The target is Mediator of RNA polymerase II transcription subunit 21, from unclassified Variovorax.

Target sequence: MTASKSTPTTTPPPLEQALTQTQDVQQRLNSGAQELFVVSEVLKQEIPPEARTSDVAQALEKHEALEEKVQECADDLEDVTRALAQEVSKRRKLEKRLDEVELARPESESMND

Starting minibinder: SRERRREMRELAEEARRAAERLLEAAEEFSGDSSSEISQLATRLFSIYEELAEIAQELESFLAELARIIRRRKKKKK

Computed backbone of the complex, before any changes:
């Protein structure tokens, strides 16, 4: 039974801080993508096809292109966040193994006579 | 709208800060871990650049939309 299992960490490690910040950007980007989608739907409902002059059609096409760029960026960020979470997980497992080795060592130094 | 523009600019700035923080974190590691984290930082920086571009494009789009609305108002007169 080990008494000092986890550190009462008040400040996360730098890599975990980066993961948290990246996750926040991802959530806010997803929210932004949803807002662009809503705007696109509202514009299509308020501008009937017969009222779409060349300028209006180009504006709608630009908005849809922007919506796609935001979604692609959100997808890329999701991949980065997933990879970063894997690096954090690898780091935690390594630290846990090192802690287990450190806790086991006292027996090797004080071997029975 | 104006709220949407501010949100996108704030999002781009937050992405830039996250990329800078990841670069700092990468410098604190060495070996294979540093290489992996540096590649992730590079990808995140690329995402920041895309977000900054999107923020500018959104501003341009909103200005064009406002211009279209004014033209429709003029033509109705």
């Amino acid at each position: 039974m080990t008494a000092s299992k986890s550190t009462p960490t008040t400040t996360p490690p730098p890599l975990e801080q980066a993961l948290t910040q990246t996750q926040d950007v991802q959530q806010r980007l997803n929210s932004g993508a949803q807002e662009l989608f809503v705007v696109s739907e509202v514009l299509k409902q308020e501008i009937p096809p017969e009222a779409r002059t060349s300028d209006v059609a180009q504006a709608l096409e630009k908005h849809e292109a922007l919506e796609e760029k935001v979604q692609e960026c959100a997808d890329d960020l999701e991949d980065v966040t997933r990879a970063l979470a894997q690096e954090v997980s690898k780091r935690r497992k390594l630290e846990k193994r090192l802690d287990e080795v450190e806790l086991a060592r006292p027996e090797s130094e004080s071997m029975n006579d | 709208s104006r709220e949407r523009r501010r949100e996108m600019r704030e999002l781009a700035e937050e992405a830039r800060r996250a990329a800078e923080r990841l670069l700092e974190a990468a410098e604190e590691f060495s070996g294979d871990s540093s290489s992996e984290i540096s590649q992730l930082a590079t990808r995140l920086f690329s995402i920041y650049e895309e977000l900054a571009e999107i923020a500018q494009e959104l501003e341009s789009f909103l200005a064009e939309l406002a211009r279209i609305i004014r033209r429709r108002k003029k033509k109705k007169k």

Every structure and binding effect described here is computed, not measured.

Is R21L/L22A, in the binder's first helix, harmful or helpful to the complex? Very helpful, the prediction says, and it becomes the running best. Binder L21 gives up arginine's hydrogen bonds to target Q17 and Q21 but still rests against Q17 and A18. Binder L22 lay against target A18 and L84, whereas alanine only grazes A18. New contacts appear with target P14, L15 and K90. Perhaps the smaller side chains let the helices settle together, though neither mutation can be credited alone.

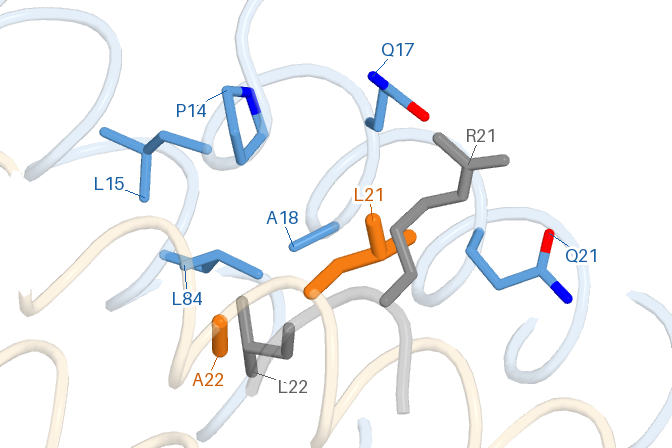
R21L/L22A near target Q17, A18, Q21 and L84, with old side chains gray, new ones orange and target residues blue. Only one of the repeated predictions is pictured each time, with dashes for its possible hydrogen bonds; the discussion ignores those that don't recur across predictions.

With E14G, is binding tightened or loosened? Tightened, by the look of the model, so it is kept. This first-helix glutamate formed a salt bridge with target R28 but also sat near the negative D24. Glycine loses both interactions, and its backbone hydrogen-bonds to target Q21. That bond and the relief from repulsion may outweigh the lost bridge.

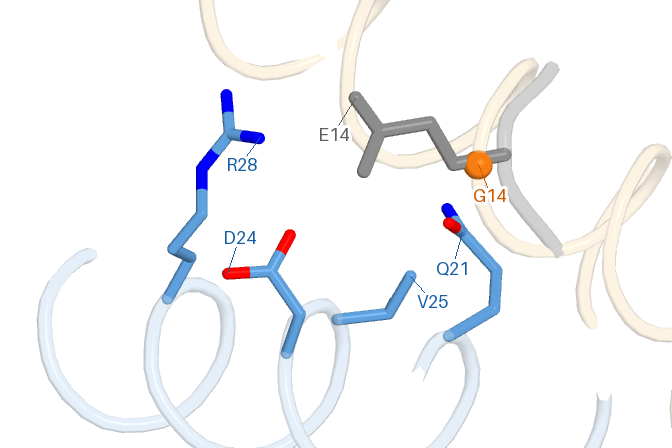
E14G with target Q21, D24, V25 and R28.

What is the net effect on binding when the running best takes on E10Q? None is predicted, and E10 stays. One turn back along the helix, a salt bridge to target R28 becomes a hydrogen bond, suggesting that a neutral polar partner serves this arginine about as well.

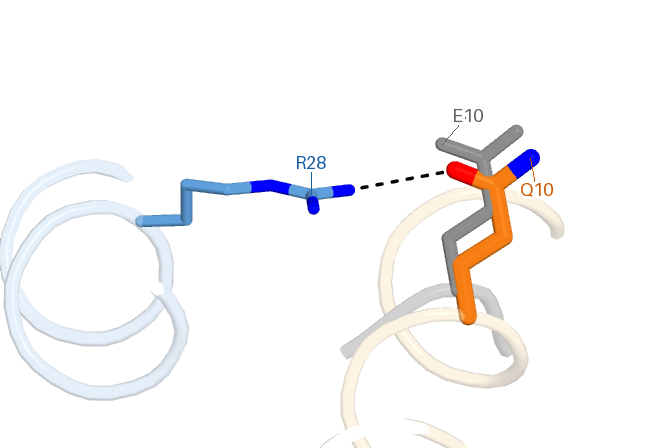
E10Q beside target R28.

Is binding lost with L21W/E57W? No, it is predicted to be preserved, and the running best stands. Binder W21 adds a hydrogen bond to target Q17 and packing against Q21, while the bond from binder G14 to Q21 disappears. On the second helix, W57 still meets target L66 but cannot keep glutamate's salt bridge to K69. Gains and losses may simply cancel.

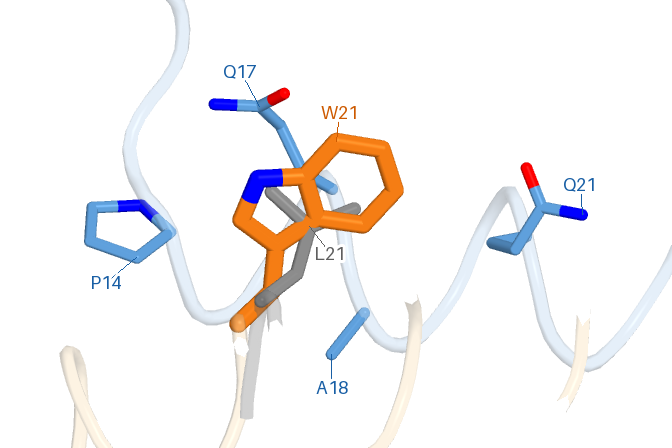
L21W with target P14, Q17, A18 and Q21.

Does L51A reduce the binder's affinity for the target? Yes, predicted affinity falls sharply, and the mutation is dropped. From the middle of the second helix, L51 reaches target L29 and C73, which lie far apart in sequence. Alanine holds neither, probably leaving a hollow in the hydrophobic center of the interface.

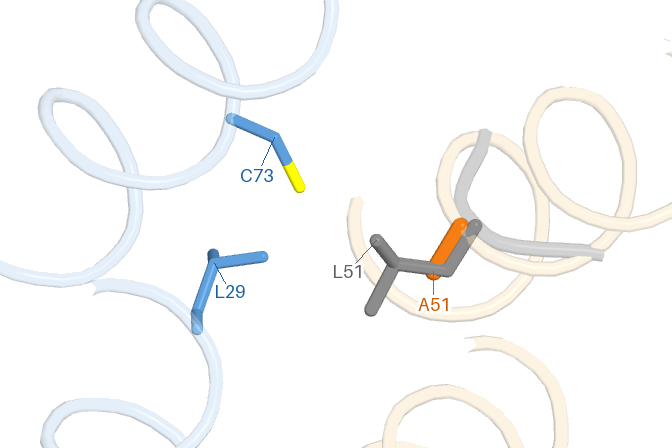
L51A with target L29 and C73.

Assume A18P/I54A is introduced. Is binding predicted to drop? Yes, steeply, so neither mutation is kept. Binder A18 sat against target Q21, and I54, on the second helix, against target L66, K69 and V70. The variant cannot be reliably placed on the target, so we have only chemistry to go on: proline tends to disrupt a helix, and alanine removes much of isoleucine's nonpolar surface. Either could be responsible.

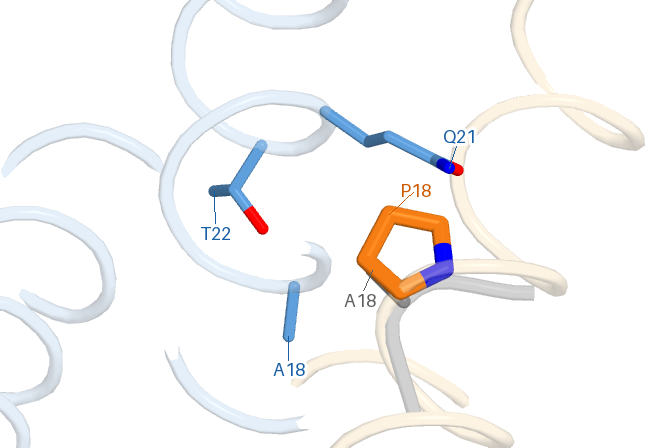
Binder mutation A18P with target A18, Q21 and T22.

Is I37L harmful or helpful to the complex? Neither; it is modelled as roughly neutral, and I37 remains. Near the start of the second helix, both isomers lie against target L15 and E87, so the branching of the side chain seems to matter little.

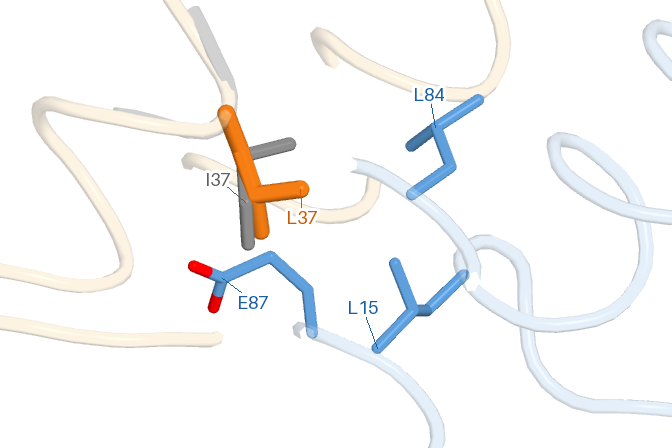
I37L with target L15, L84 and E87.

With E28K, is binding tightened or loosened? Loosened, according to the prediction, so E28 stays. At the end of the first helix, both side chains lean on target P14, and the contacts do not explain the loss. An unfavorable approach of lysine to the positive target R91 is only a possibility.

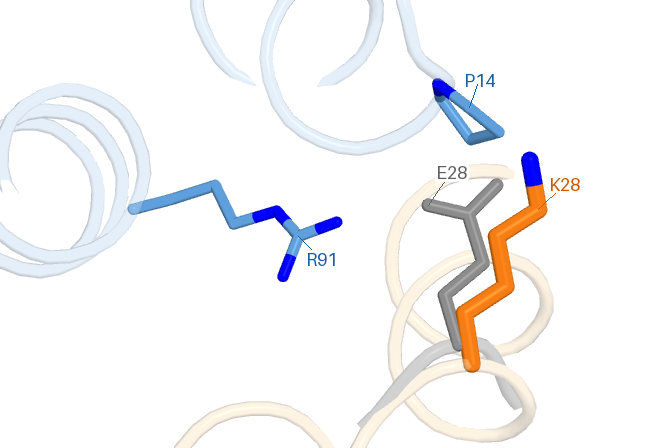
E28K with target P14 and R91.

What is the net effect of altering the running best to give E36R? A net gain in predicted binding, and this step is carried forward. Early in the second helix, glutamate paired with target K90 but sat near the like-charged E87. Arginine reverses the arrangement, lying along E87 and forming a salt bridge with it while sitting near K90. Each version has a repulsion, so the added packing may tip the balance.

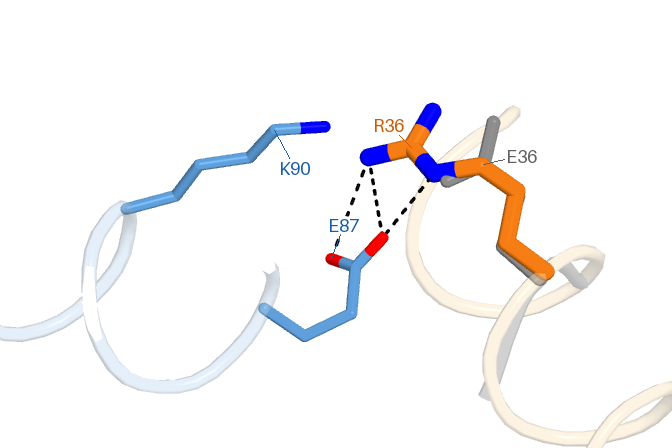
E36R with target E87 and K90.

Is binding lost with R71T? No, the model has it preserved, and the running best is unchanged. Neither residue makes a lasting target contact from this spot late in the second helix, which presumably explains the indifference.

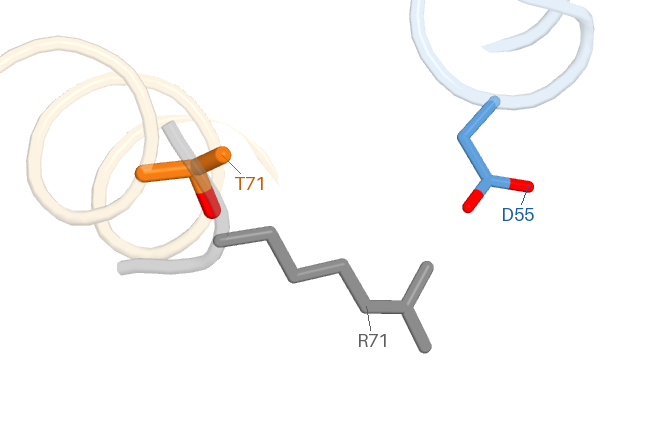
R71T with target D55.

Does A22N/I37L reduce affinity for the target? Yes, computed affinity declines, and the pair is set aside. Binder L37 keeps the same partners, target L15 and E87, while N22 brushes target T22 and L84 as well as A18. Since I37L alone was neutral earlier, suspicion falls on the asparagine, which may be burying a polar amide without a good hydrogen-bond partner.

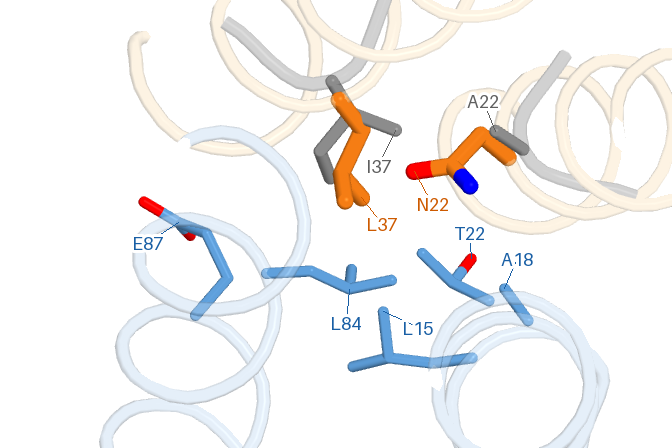
A22N/I37L with target L15, A18, T22, L84 and E87.

Suppose we introduce A18E/E53Q. Is binding predicted to drop? Yes, by a wide margin, and both are discarded. Binder A18 fitted against target Q21, whereas E53 only skimmed target K69. No dependable bound structure emerges, so the new contacts are unknown. A long, charged side chain at a close approach between helices is the likelier culprit, but position 18 has changed only alongside other mutations.

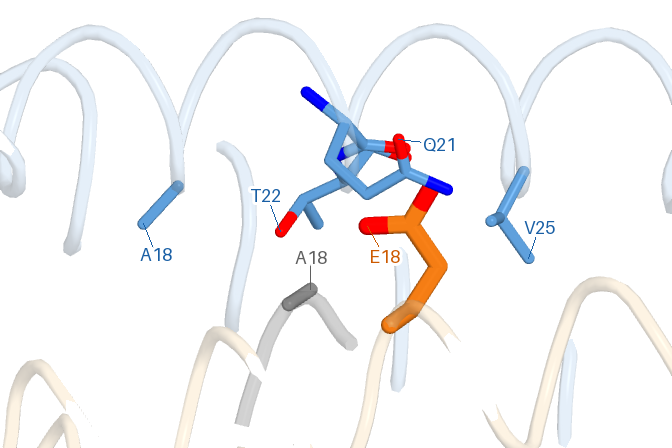
A18E, laid onto the earlier design's pose, with target A18, Q21, T22 and V25.

Is R4V/F61V harmful or helpful to the complex? Helpful, in the prediction, and it becomes the running best. At the start of the first helix, V4 gives up a salt bridge to target E35 and only just reaches L36. On the second, V61 keeps target H63 and trades A59 for K62. Binder M8, L58 and L62 gain contacts with target V70, L36 and H63, respectively, although binder E57 loses its bridge to K69. Less bulk may let the neighbors close in, but the two mutations' shares cannot be separated.

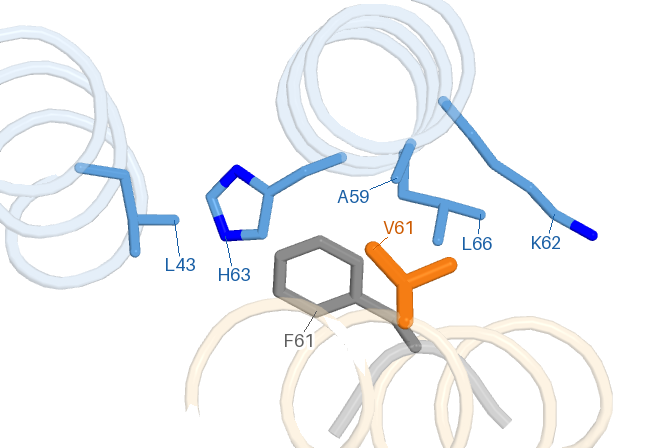
F61V with target L43, A59, K62, H63 and L66.

With L65F/I68F, is binding tightened or loosened? Seemingly neither, as modelled, so the pair is not adopted. Late in the second helix, F65 adds target H63 to L43, A59 and L60, and F68 adds target I47 to V56. But binder L62 loses H63, and binder I69 loses E46 and I47. The rings appear largely to take over their neighbors' contacts.

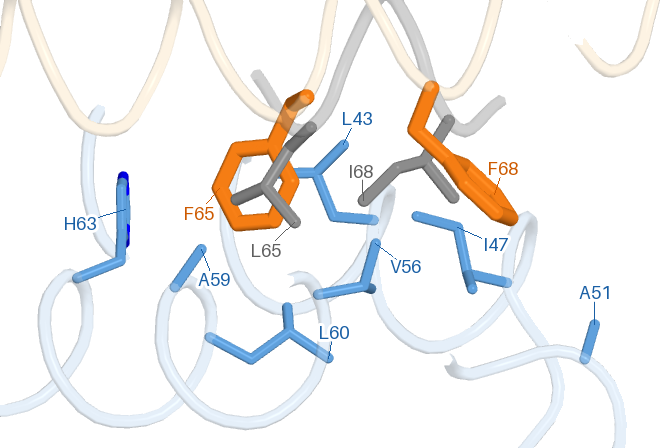
L65F/I68F with target L43, I47, V56, A59, L60 and H63.

What is the net effect on binding of L65F/I69F? No net effect is computed, and the running best holds. Binder F65 now also reaches target I47, and F69 adds target L43 to E46 and I47. Meanwhile binder L62 parts from target H63, and binder K73 loses its salt bridge to E46. This patch seems to accept aromatic rings without rewarding them.

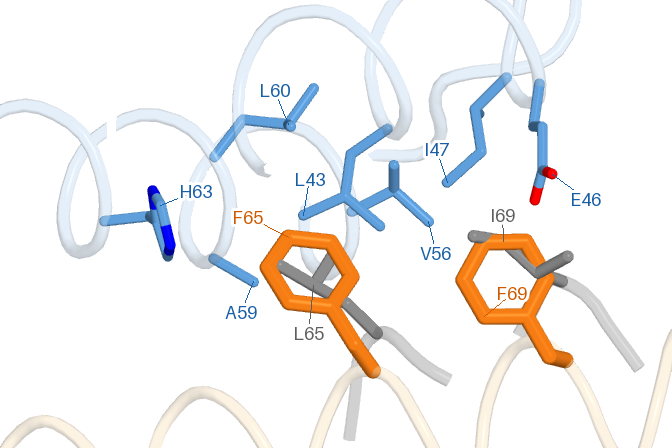
L65F/I69F with target L43, E46, I47, A59 and L60.

Is binding lost with L51Y? Yes, predicted binding declines greatly, and leucine stays. Tyrosine keeps target L29 but moves from C73 to V70, and binder M8 and I54 both lose their hold on V70. The large, polar-tipped ring probably crowds the site. Recall that alanine also fares badly here, which suggests a space closely matched to leucine.

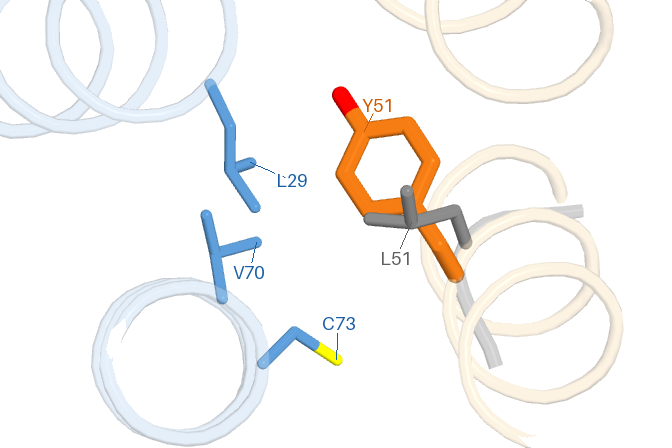
L51Y with target L29, V70 and C73.

Does E64V reduce the binder's affinity? No, it leaves predicted affinity as it is, and E64 is retained. Either side chain makes only glancing contact with target A59 from the second helix, so valine likely has little surface to bury. Small contact shifts elsewhere bring no overall change.

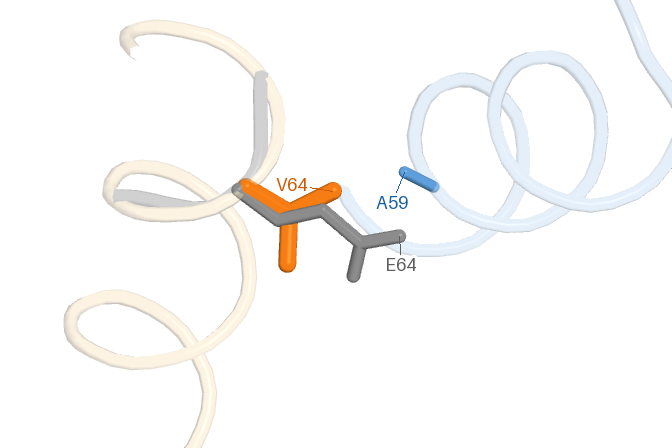
E64V beside target A59.

Assume R43K/E50R is introduced. Is binding predicted to drop? No, it is predicted to stay level, and the running best remains. On the second helix, K43 keeps target V80 but loses the salt bridge to D76. Binder R50 picks up a bridge to D76 while still lying against target C73, so one might be compensating for the other.

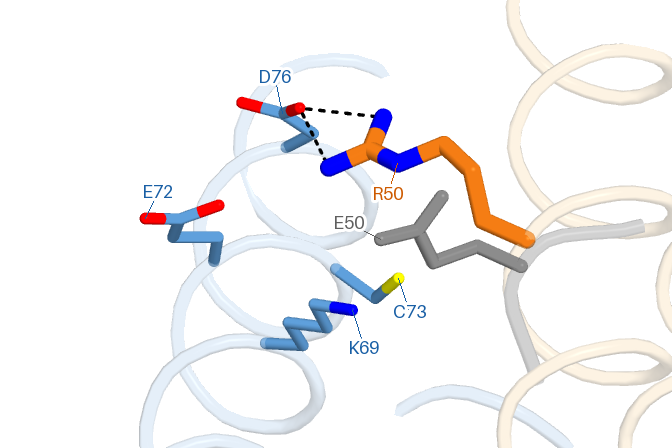
E50R with target K69, E72, C73 and D76.

Is R43K alone harmful or helpful to the complex? Neither; the prediction is roughly neutral, and R43 stays. Lysine again keeps target V80 and loses D76, now with no replacement bridge. That salt bridge therefore seems to contribute little, and E50R apparently had little to make up for.

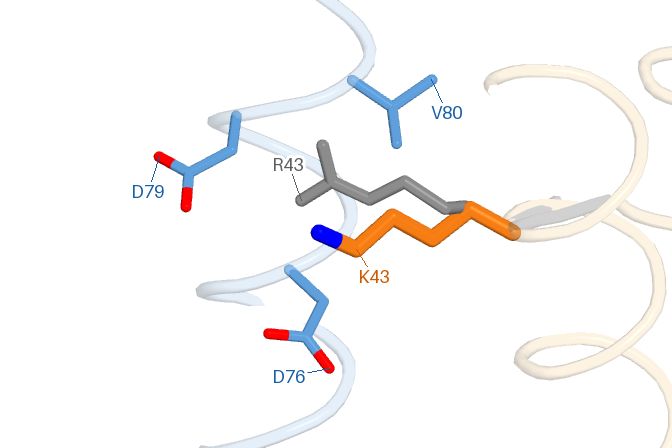
R43K with target D76, D79 and V80.

The best design overall carries R4V/E14G/R21L/L22A/E36R/F61V. It is predicted to bind far better than the starting design, with a confidently modelled interface.

Final sequence: SREVRREMRELAEGARRAAELALEAAEEFSGDSSSRISQLATRLFSIYEELAEIAQELESVLAELARIIRRRKKKKK

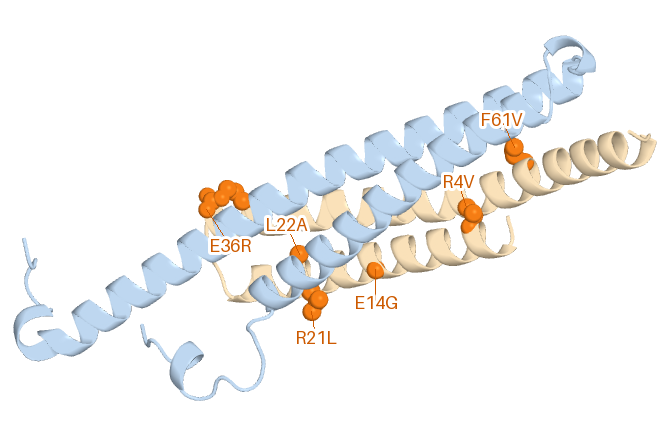
The whole final complex, with the target pale blue, the binder pale orange and side chains that differ from the start as orange spheres.

So what does this target want from a binder? The predictions favor a hydrophobic stripe along the binder's second helix, running through I37, L40, I47, L51, I54, L58, V61, L65 and I69, though not all of these were varied. The clearest preference is for leucine at 51, against target L29 and C73. On the first helix they favor small residues at 14, 18 and 22, with leucine at 21, facing the target's stretch from Q17 to Q21. Valines at 4 and 61 are favored as a pair.

Charge matters selectively in these models. Arginine is preferred to glutamate at binder 36, beside target E87, and glutamate to lysine at binder 28, while the salt bridges from binder 10 and 43 appear dispensable. The predictions argue against alanine or tyrosine at 51 and, less directly, against proline or glutamate at 18, asparagine at 22 and alanine at 54. Extra aromatic bulk at 21, 57, 65, 68 and 69 brings no predicted gain in the combinations tried.